Q: The target is a Bacillales nitrilase/cyanide hydratase and apolipoprotein N-acyltransferase: MLDKLKVSMIQMQVTNQVEENVNKAIELIIEAGKSDPDVIILPENFHMMGRKDEFFETAETLDGPTLTRLRELAKELGTYIVAGTMRLRFPETEKLKNICCVINPEGEIQDMYNKIHTFNAQVGGRTYSGRKLEEAGDEIVVTSIKGIPVGLSVCFDLRFPEMFRILALKGAKVILVPAIFMLHTGKDHWEVLLRARAIENQVYIVAPATYGTFPPHNEWSYGRSMVVDPWGVVVAQASDKTGVITVDLDLDWLEDVRKRVPTLSQRRPDVYDWEELDK

The starting design is a 64-residue minibinder: MKPVAEAVDEYTEEELVERIRAGELDTSDLSRELLLELYDNRPDVFWAVIAAMAADPGYVIGDF

A model of the two together, with the target as the first chain:
Amino acid sequence: MLDKLKVSMIQMQVTNQVEENVNKAIELIIEAGKSDPDVIILPENFHMMGRKDEFFETAETLDGPTLTRLRELAKELGTYIVAGTMRLRFPETEKLKNICCVINPEGEIQDMYNKIHTFNAQVGGRTYSGRKLEEAGDEIVVTSIKGIPVGLSVCFDLRFPEMFRILALKGAKVILVPAIFMLHTGKDHWEVLLRARAIENQVYIVAPATYGTFPPHNEWSYGRSMVVDPWGVVVAQASDKTGVITVDLDLDWLEDVRKRVPTLSQRRPDVYDWEELDK
Amino acid sequence: MKPVAEAVDEYTEEELVERIRAGELDTSDLSRELLLELYDNRPDVFWAVIAAMAADPGYVIGDF
């Protein structure tokens, strides 16, 4: 078992210009590869951000050109690539699915996570519902990167501590959070939530985020991609620019934290009675 | 077209939303720093801008 995992996370701007987004992602993956990381991780929707109809018009399948190119890159570099998310088309539904693909060094799609928590909100007296664009997932996924269990989550999932606890109980030592946070939730919620999930589950959090404006209204995504250790310390954070951040995750440190304060084994599920609360 | 920053003291939130939707106010040059300052110090203006964007039925947003 490795005692360290070398991760590269990518922060980039994403627009409705698919070819430009993909070319930038490829450029940054190649740059990250120069550090010989174990895994390279892209942010949520790295392929396209734009209007709803543009998502449907540009949607690829699993066999589409973007994932095909990323599979080739993973093989060429001999590294894992986590393709943040892409909203992909599947034959069983007319909606899209917001999919995190894990590509292994052999160029194979090893695991897929379909974002469980679709974003819904009340904004200016109107209901925004992501359920019209995408079909929610129903499976919690822990993948393996060089023998290290890695939990998959996406953006809005961060607001649901139950999911992160289940990932940790399934053995995750690292949880990925590719995301798009807006400026106000970025400023007030992003770091706090990431640190809380790391502390309470005693895991590394690796959270690549988009940074910059996106169409049609030139809104800002917050950026500040971040790595948090199992003690809750922010050990890496991106500057306000497109770029690659590479860091070693010390898994012996994680084991030391868990031995020092073994909170996962001190849980009282015999008391929690979740079924009664969810009626 | 009048920049939103120049209009913020002239109108109510509802009026700002209506004028942004009508294309009468320019939102194209709202910087990261200005939006954060509006969020902190003029939340009425900040939420008017957001509400106008959300009125677009094709709008897709990140964590909000």
């Amino acid at each position: 078992m490795l005692d360290k995992l070398k991760v590269s996370m990518i922060q980039m701007q994403v627009t409705n210009q698919v070819e430009e987004n993909v070319n930038k992602a490829i450029e940054l993956i190649i740059e990250a590869g120069k550090s010989d990381p174990d895994v390279i991780i892209l942010p949520e929707n790295f392929h396209m951000m734009g209007r709803k109809d543009e998502f449907f018009e540009t949607a690829e399948t699993l066999d589409g050109p973007t994932l095909t190119r990323l599979r080739e890159l993973a093989k060429e570099l001999g590294t894992y690539i986590v393709a943040g998310t892409m909203r992909l088309r599947f034959p069983e539904t007319e909606k899209l699915k917001n999919i995190c693909c894990v590509i292994n060094p052999e160029g194979e799609i090893q695991d897929m996570y379909n974002k469980i928590h679709t974003f819904n909100a009340q904004v200016g007296g109107r209901t925004y519902s992501g359920r019209k664009l995408e079909e929610a997932g129903d499976e919690i996924v822990v993948t393996s990167i060089k023998g290290i269990p890695v939990g998959l989550s996406v953006c809005f999932d961060l607001r649901f501590p139950e999911m992160f606890r289940i990932l940790a109980l399934k053995g995750a030592k690292v949880i990925l959070v590719p995301a798009i946070f807006m400026l106000h939730t970025g400023k007030d919620h992003w770091e706090v939530l990431l640190r809380a999930r790391a502390i309470e589950n005693q895991v590394y959090i690796v959270a690549p985020a988009t940074y910059g404006t996106f169409p049609p209204h030139n809104e800002w995504s917050y950026g500040r991609s971040m790595v948090v250790d199992p003690w809750g310390v922010v050990v890496a954070q991106a500057s306000d620019k497109t770029g690659v951040i590479t860091v070693d995750l010390d898994l012996d440190w994680l084991e030391d934290v868990r031995k020092r304060v073994p909170t996962l084994s001190q849980r009282r599920p015999d008391v929690y009675d979740w079924e009664e609360l969810d009626k | 077209m009048k920049p939103v920053a120049e209009a913020v003291d002239e109108y109510t939130e509802e009026e700002l939303v209506e004028r942004i939707r009508a294309g009468e106010l320019d939102t194209s040059d709202l910087s990261r720093e200005l939006l954060l300052e509006l969020y902190d110090n003029r939340p009425d203006v900040f939420w008017a801008v957001i509400a106008a964007m959300a009125a677009d039925p094709g709008y897709v947003i990140g964590d909000f």

Where do they meet?

A: Two binder helices lie against the target's Leu183, His184 and Val123. The binder's tail reaches the target's Phe119, Arg159 and the backbone of Ile180 and Met182. All structures and binding changes here are computed, with no confirmation by measurement.

Q: With aspartate in place of Ser28 and phenylalanine in place of Ile61, does the binder hold on as well as before?

A: Yes, it is predicted to hold far better, becoming the best design so far. Asp28 hydrogen-bonds to the target's His217, and Phe61 reaches the target's Tyr128 as well as Phe119. The binder's Asp29 also gains hydrogen bonds, so a better-anchored loop may contribute.

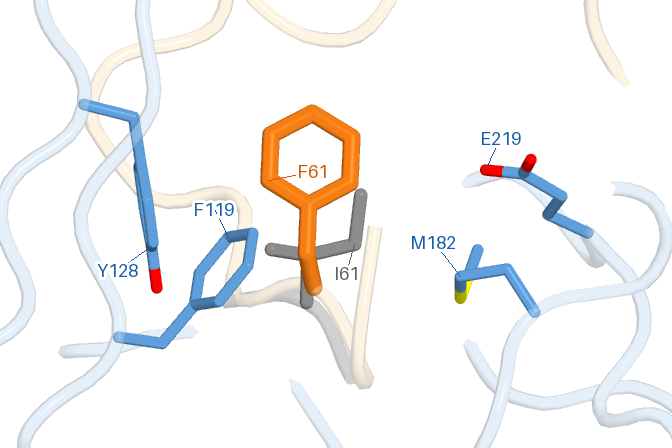
Phenylalanine in place of Ile61, old side chain gray and new orange, with target Phe119 and Tyr128 in blue. Here and below, any dashes link polar atoms that lie close in one sampled model; a bond that most other predictions lack is treated as absent in the text.

Q: Would I regret ordering serine in place of Asp28, threonine in place of Leu35, isoleucine in place of Ala54 and alanine in place of Phe61?

A: No, predicted binding improves, and this becomes the best design so far. Ile54 extends beyond the target's Val123 to Arg126 and Tyr128, plausibly burying more surface. Ala61 gives up target Phe119 but bonds to Tyr128 through its backbone. Ser28 and Thr35 keep their predecessors' contacts.

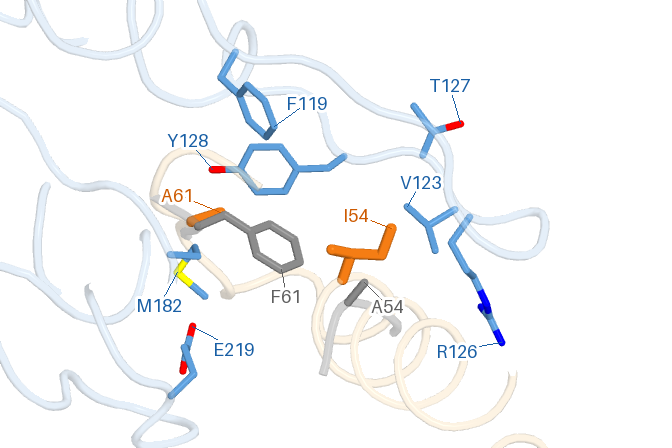
Isoleucine in place of Ala54 and alanine in place of Phe61, with target Val123, Arg126 and Tyr128.

Q: Do threonine in place of Ser31, methionine in place of Arg32, glutamate in place of Leu36 and alanine in place of Phe46 leave binding intact?

A: No, they impair predicted binding. Met32 loses the salt bridge to the target's Asp240, and Ala46 hardly reaches the target's His184, where the ring sat. Either loss could matter.

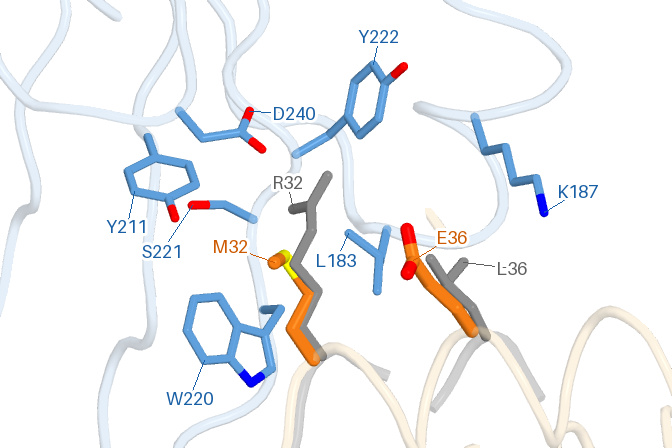
Methionine in place of Arg32 and glutamate in place of Leu36, with target Leu183 and Asp240.

Q: With glutamine in place of Phe46, methionine in place of Ala55 and serine in place of both Gly58 and Gly62, how does it compare with the best design so far?

A: It is predicted to bind far worse. Gln46 largely leaves the target's His184. Ser62 presses against the target's Ile180 and Met182, possibly crowding binder Asp63, which loses its backbone bond to Ile180.

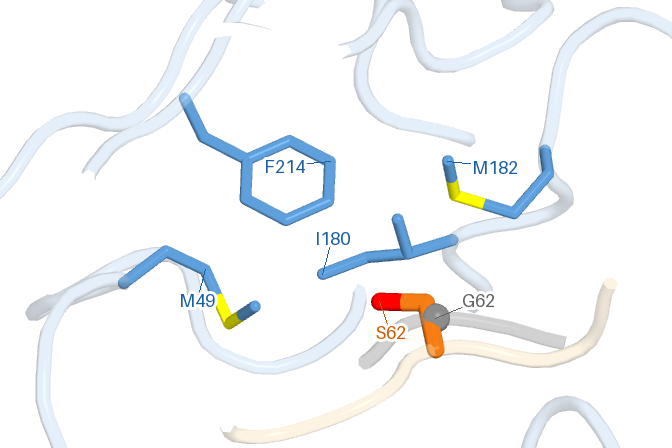
Serine in place of Gly62, with target Ile180 and Met182.

Q: Does it hold on as well with glutamate in place of Leu30, isoleucine in place of both Tyr39 and Val60, and lysine in place of Asp63?

A: No, its predicted hold is far weaker. No reliable structure emerges, so the cause is uncertain. Isoleucine cannot make Tyr39's hydrogen bond to the target's Asp188, and lysine reverses the charge that paired with the target's Arg159.

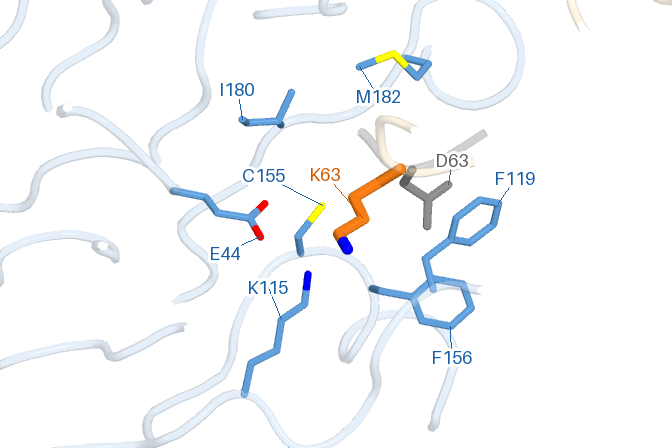
Lysine in place of Asp63, with target Phe156, Ile180 and Met182.

Q: Would I regret histidine in place of Ser31, glutamate in place of Tyr39, tyrosine in place of Phe46 and valine in place of Ala51?

A: Probably; computed binding gets much worse. Glu39 gains a salt bridge to the target's Lys187 but puts negative charge beside Asp188, tyrosine's former partner. Repulsion and the missing ring are plausible causes, since the other mutations preserve their contacts.

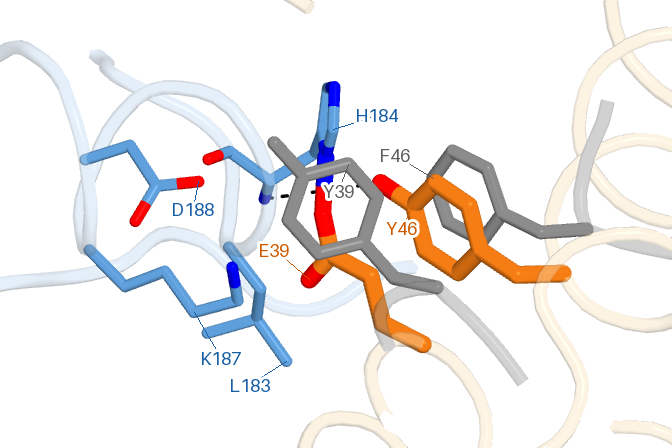
Glutamate in place of Tyr39 and tyrosine in place of Phe46, with target His184, Lys187 and Asp188.

Q: Is binding intact with histidine in place of Asp29, tyrosine in place of both Gly62 and Asp63, and proline in place of Phe64?

A: No, it is predicted to weaken. Tyr63 turns toward the target's Glu44, Asn45 and Arg87, losing the backbone bonds to Ile180 and Met182. Pro64 moves beside the target's Arg159. The added bulk may force this rearrangement.

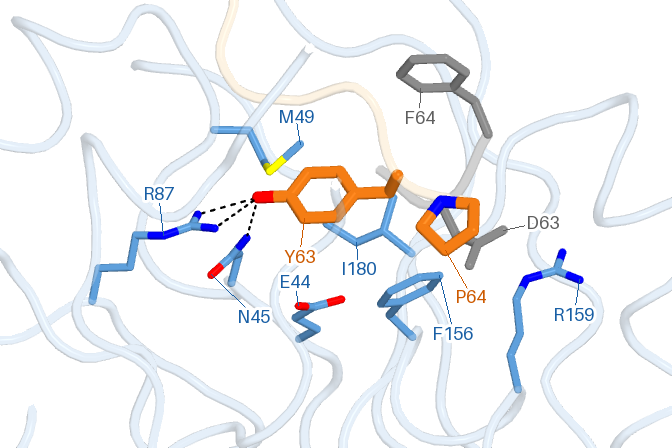
Tyrosine in place of Asp63 and proline in place of Phe64, with target Asn45, Arg87 and Arg159.

Q: How does the binder compare after glutamate in place of Leu30, tryptophan in place of Arg32, isoleucine in place of Tyr39 and asparagine in place of Gly62?

A: It is predicted to bind far worse and cannot be placed with confidence. The side chains that bonded to the target's Asp240 and Asp188 are gone, which may contribute.

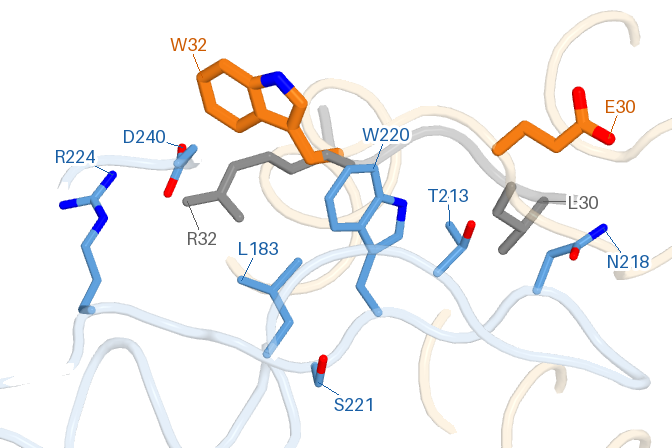
Tryptophan in place of Arg32 and glutamate in place of Leu30, with target Trp220 and Asp240.

Q: Does it keep its hold with glutamine in place of both Ser28 and Ile54, isoleucine in place of Ser31 and tryptophan in place of Phe64?

A: No, the modelled hold is much weaker. Gln28 shifts from the target's His217 toward Thr213, and binder Asp29 and Leu30 lose their hydrogen bonds. Gln54 leaves the target's Arg126 and Tyr128, and Trp64 also loses Tyr128. The damage appears spread across the interface.

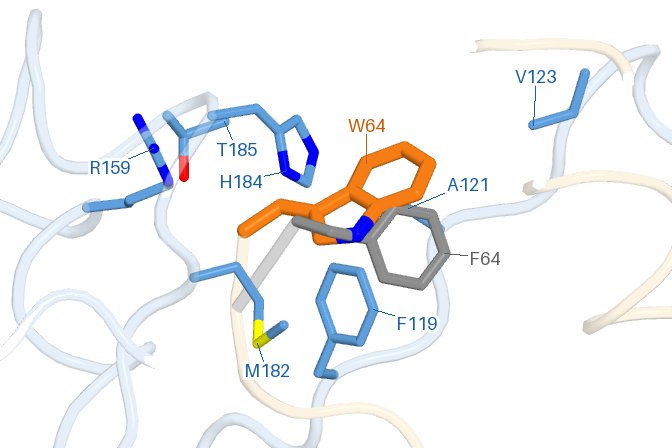
Tryptophan in place of Phe64, with target Phe119, Met182 and His184.

Q: Would I regret ordering proline in place of Ser28, alanine in place of Ser31, lysine in place of Tyr39 and asparagine in place of Phe64?

A: Probably; expected binding falls sharply. This trial gives no dependable structure to explain why, though it removes the rings that rested against the target's His184 and Phe119.

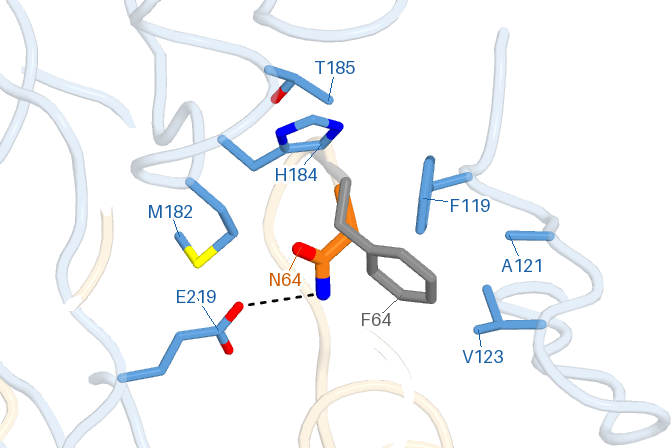
Asparagine in place of Phe64, with target Phe119, Ala121 and Met182.

Q: Do histidine in place of Ser28 and glutamine in place of Asp63 leave binding intact?

A: Yes, predicted binding is essentially untouched, and the best design so far stays. His28 still bonds to the target's His217. Gln63 loses the salt bridge to the target's Arg159 but keeps the backbone bonds and adds packing against Phe119, Cys155 and Phe156. The charge therefore seems replaceable.

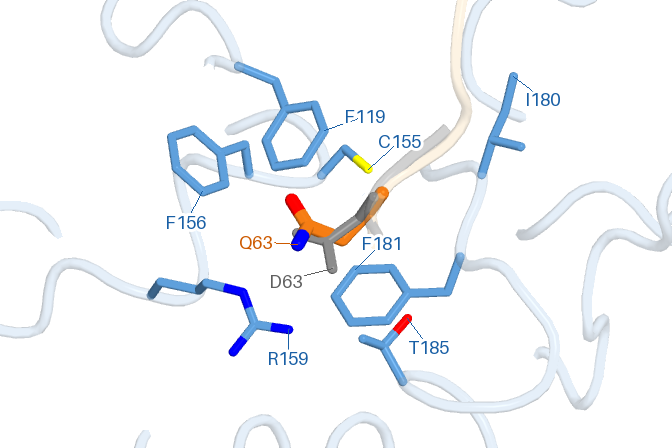
Glutamine in place of Asp63, with target Cys155, Phe156 and Arg159.

Q: With asparagine in place of Tyr59 and isoleucine in place of Asp63, how does it compare?

A: It is predicted to bind worse. Asn59 only grazes the target's Tyr128, His217 and Glu219, where tyrosine packed and bonded to the glutamate. Ile63 moves to the target's Phe119 and Val123 and loses its hydrogen bonds, perhaps preferring those nonpolar surroundings.

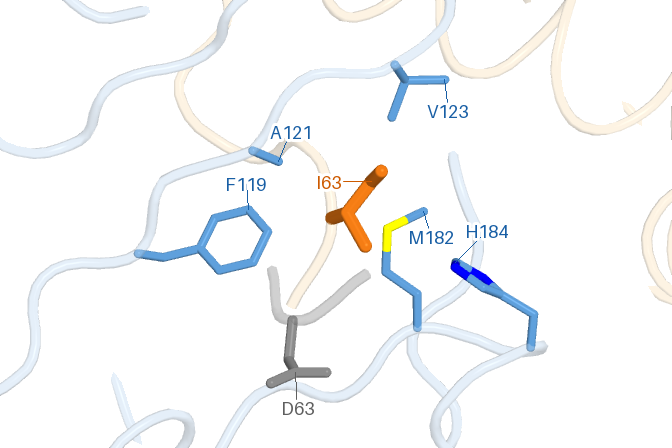
Isoleucine in place of Asp63, the old binder overlaid on the new pose, with target Phe119 and Val123.

Q: Does it hold on as well with aspartate in place of both Gly58 and Gly62?

A: No, it is expected to hold less well. Salt bridges form from Asp58 to the target's Arg51 and from Asp62 to its Arg87 and Lys115. However, both aspartates also approach acidic target residues, and binder Asp63 loses its backbone bonds to target Ile180 and Met182. Those costs may outweigh the gains.

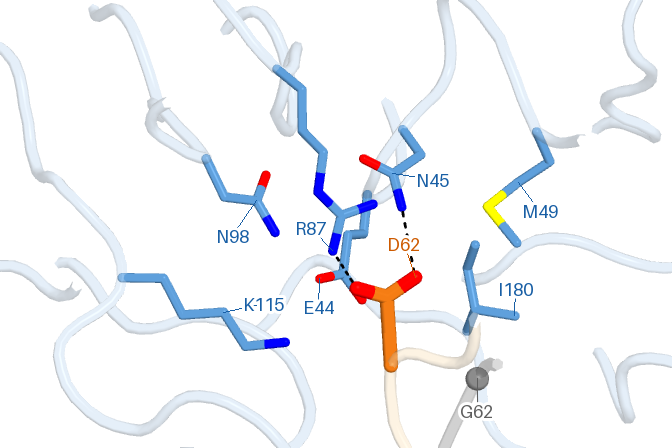
Aspartate in place of Gly62, with target Glu44, Arg87 and Lys115.

Q: Would I regret glutamate in place of Phe46, leucine in place of Ala51, serine in place of Gly62 and aspartate in place of Phe64?

A: Probably; predicted binding is far worse, with no trustworthy placement. Carboxylates may be poor substitutes for the rings against the target's His184 and Phe119.

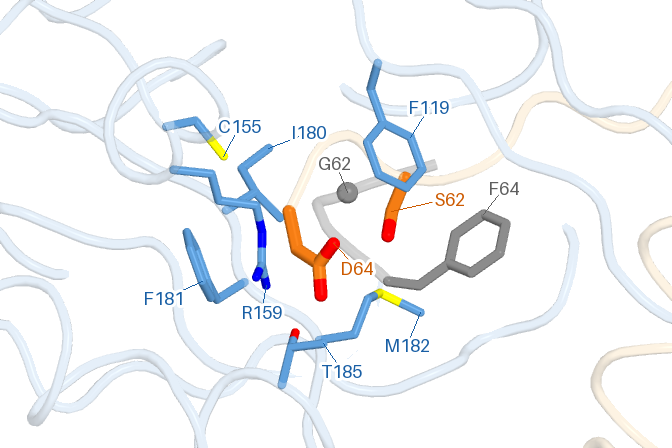
Aspartate in place of Phe64 and serine in place of Gly62, overlaid on the earlier pose, with target Phe119 and Met182.

Q: Which design ranks highest overall?

A: The one from the second trial, predicted to bind far better than the start. It carries threonine in place of Leu35, isoleucine in place of Ala54 and alanine in place of Ile61: MKPVAEAVDEYTEEELVERIRAGELDTSDLSRELTLELYDNRPDVFWAVIAAMIADPGYVAGDF

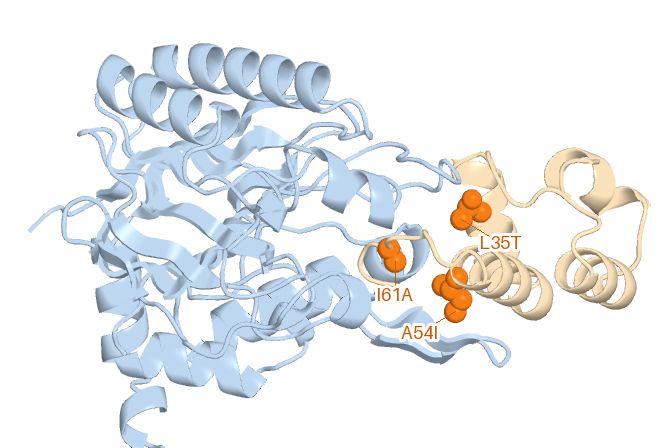
The whole complex, target pale blue and binder pale orange, with side chains that differ from the start as orange spheres.

Q: What does this target want from a binder?

A: The mutations come in groups, so individual roles are inferred. On the binder's helices, the predictions favor Tyr39 and Phe46 rings against the target's His184, positive Arg32 opposite its Asp240, and hydrophobic Ile54 against its Val123 and Tyr128. At binder position 28, serine, aspartate and histidine can each bond to the target's His217.

In the binder's tail, they favor aromatic Tyr59 and Phe64, glycine at 62, and aspartate or glutamine at 63, with the backbone bonded to the target's Ile180 and Met182. They disfavor trading these rings for small or charged side chains, adding bulk at 62, and gaining salt bridges at the expense of those backbone bonds.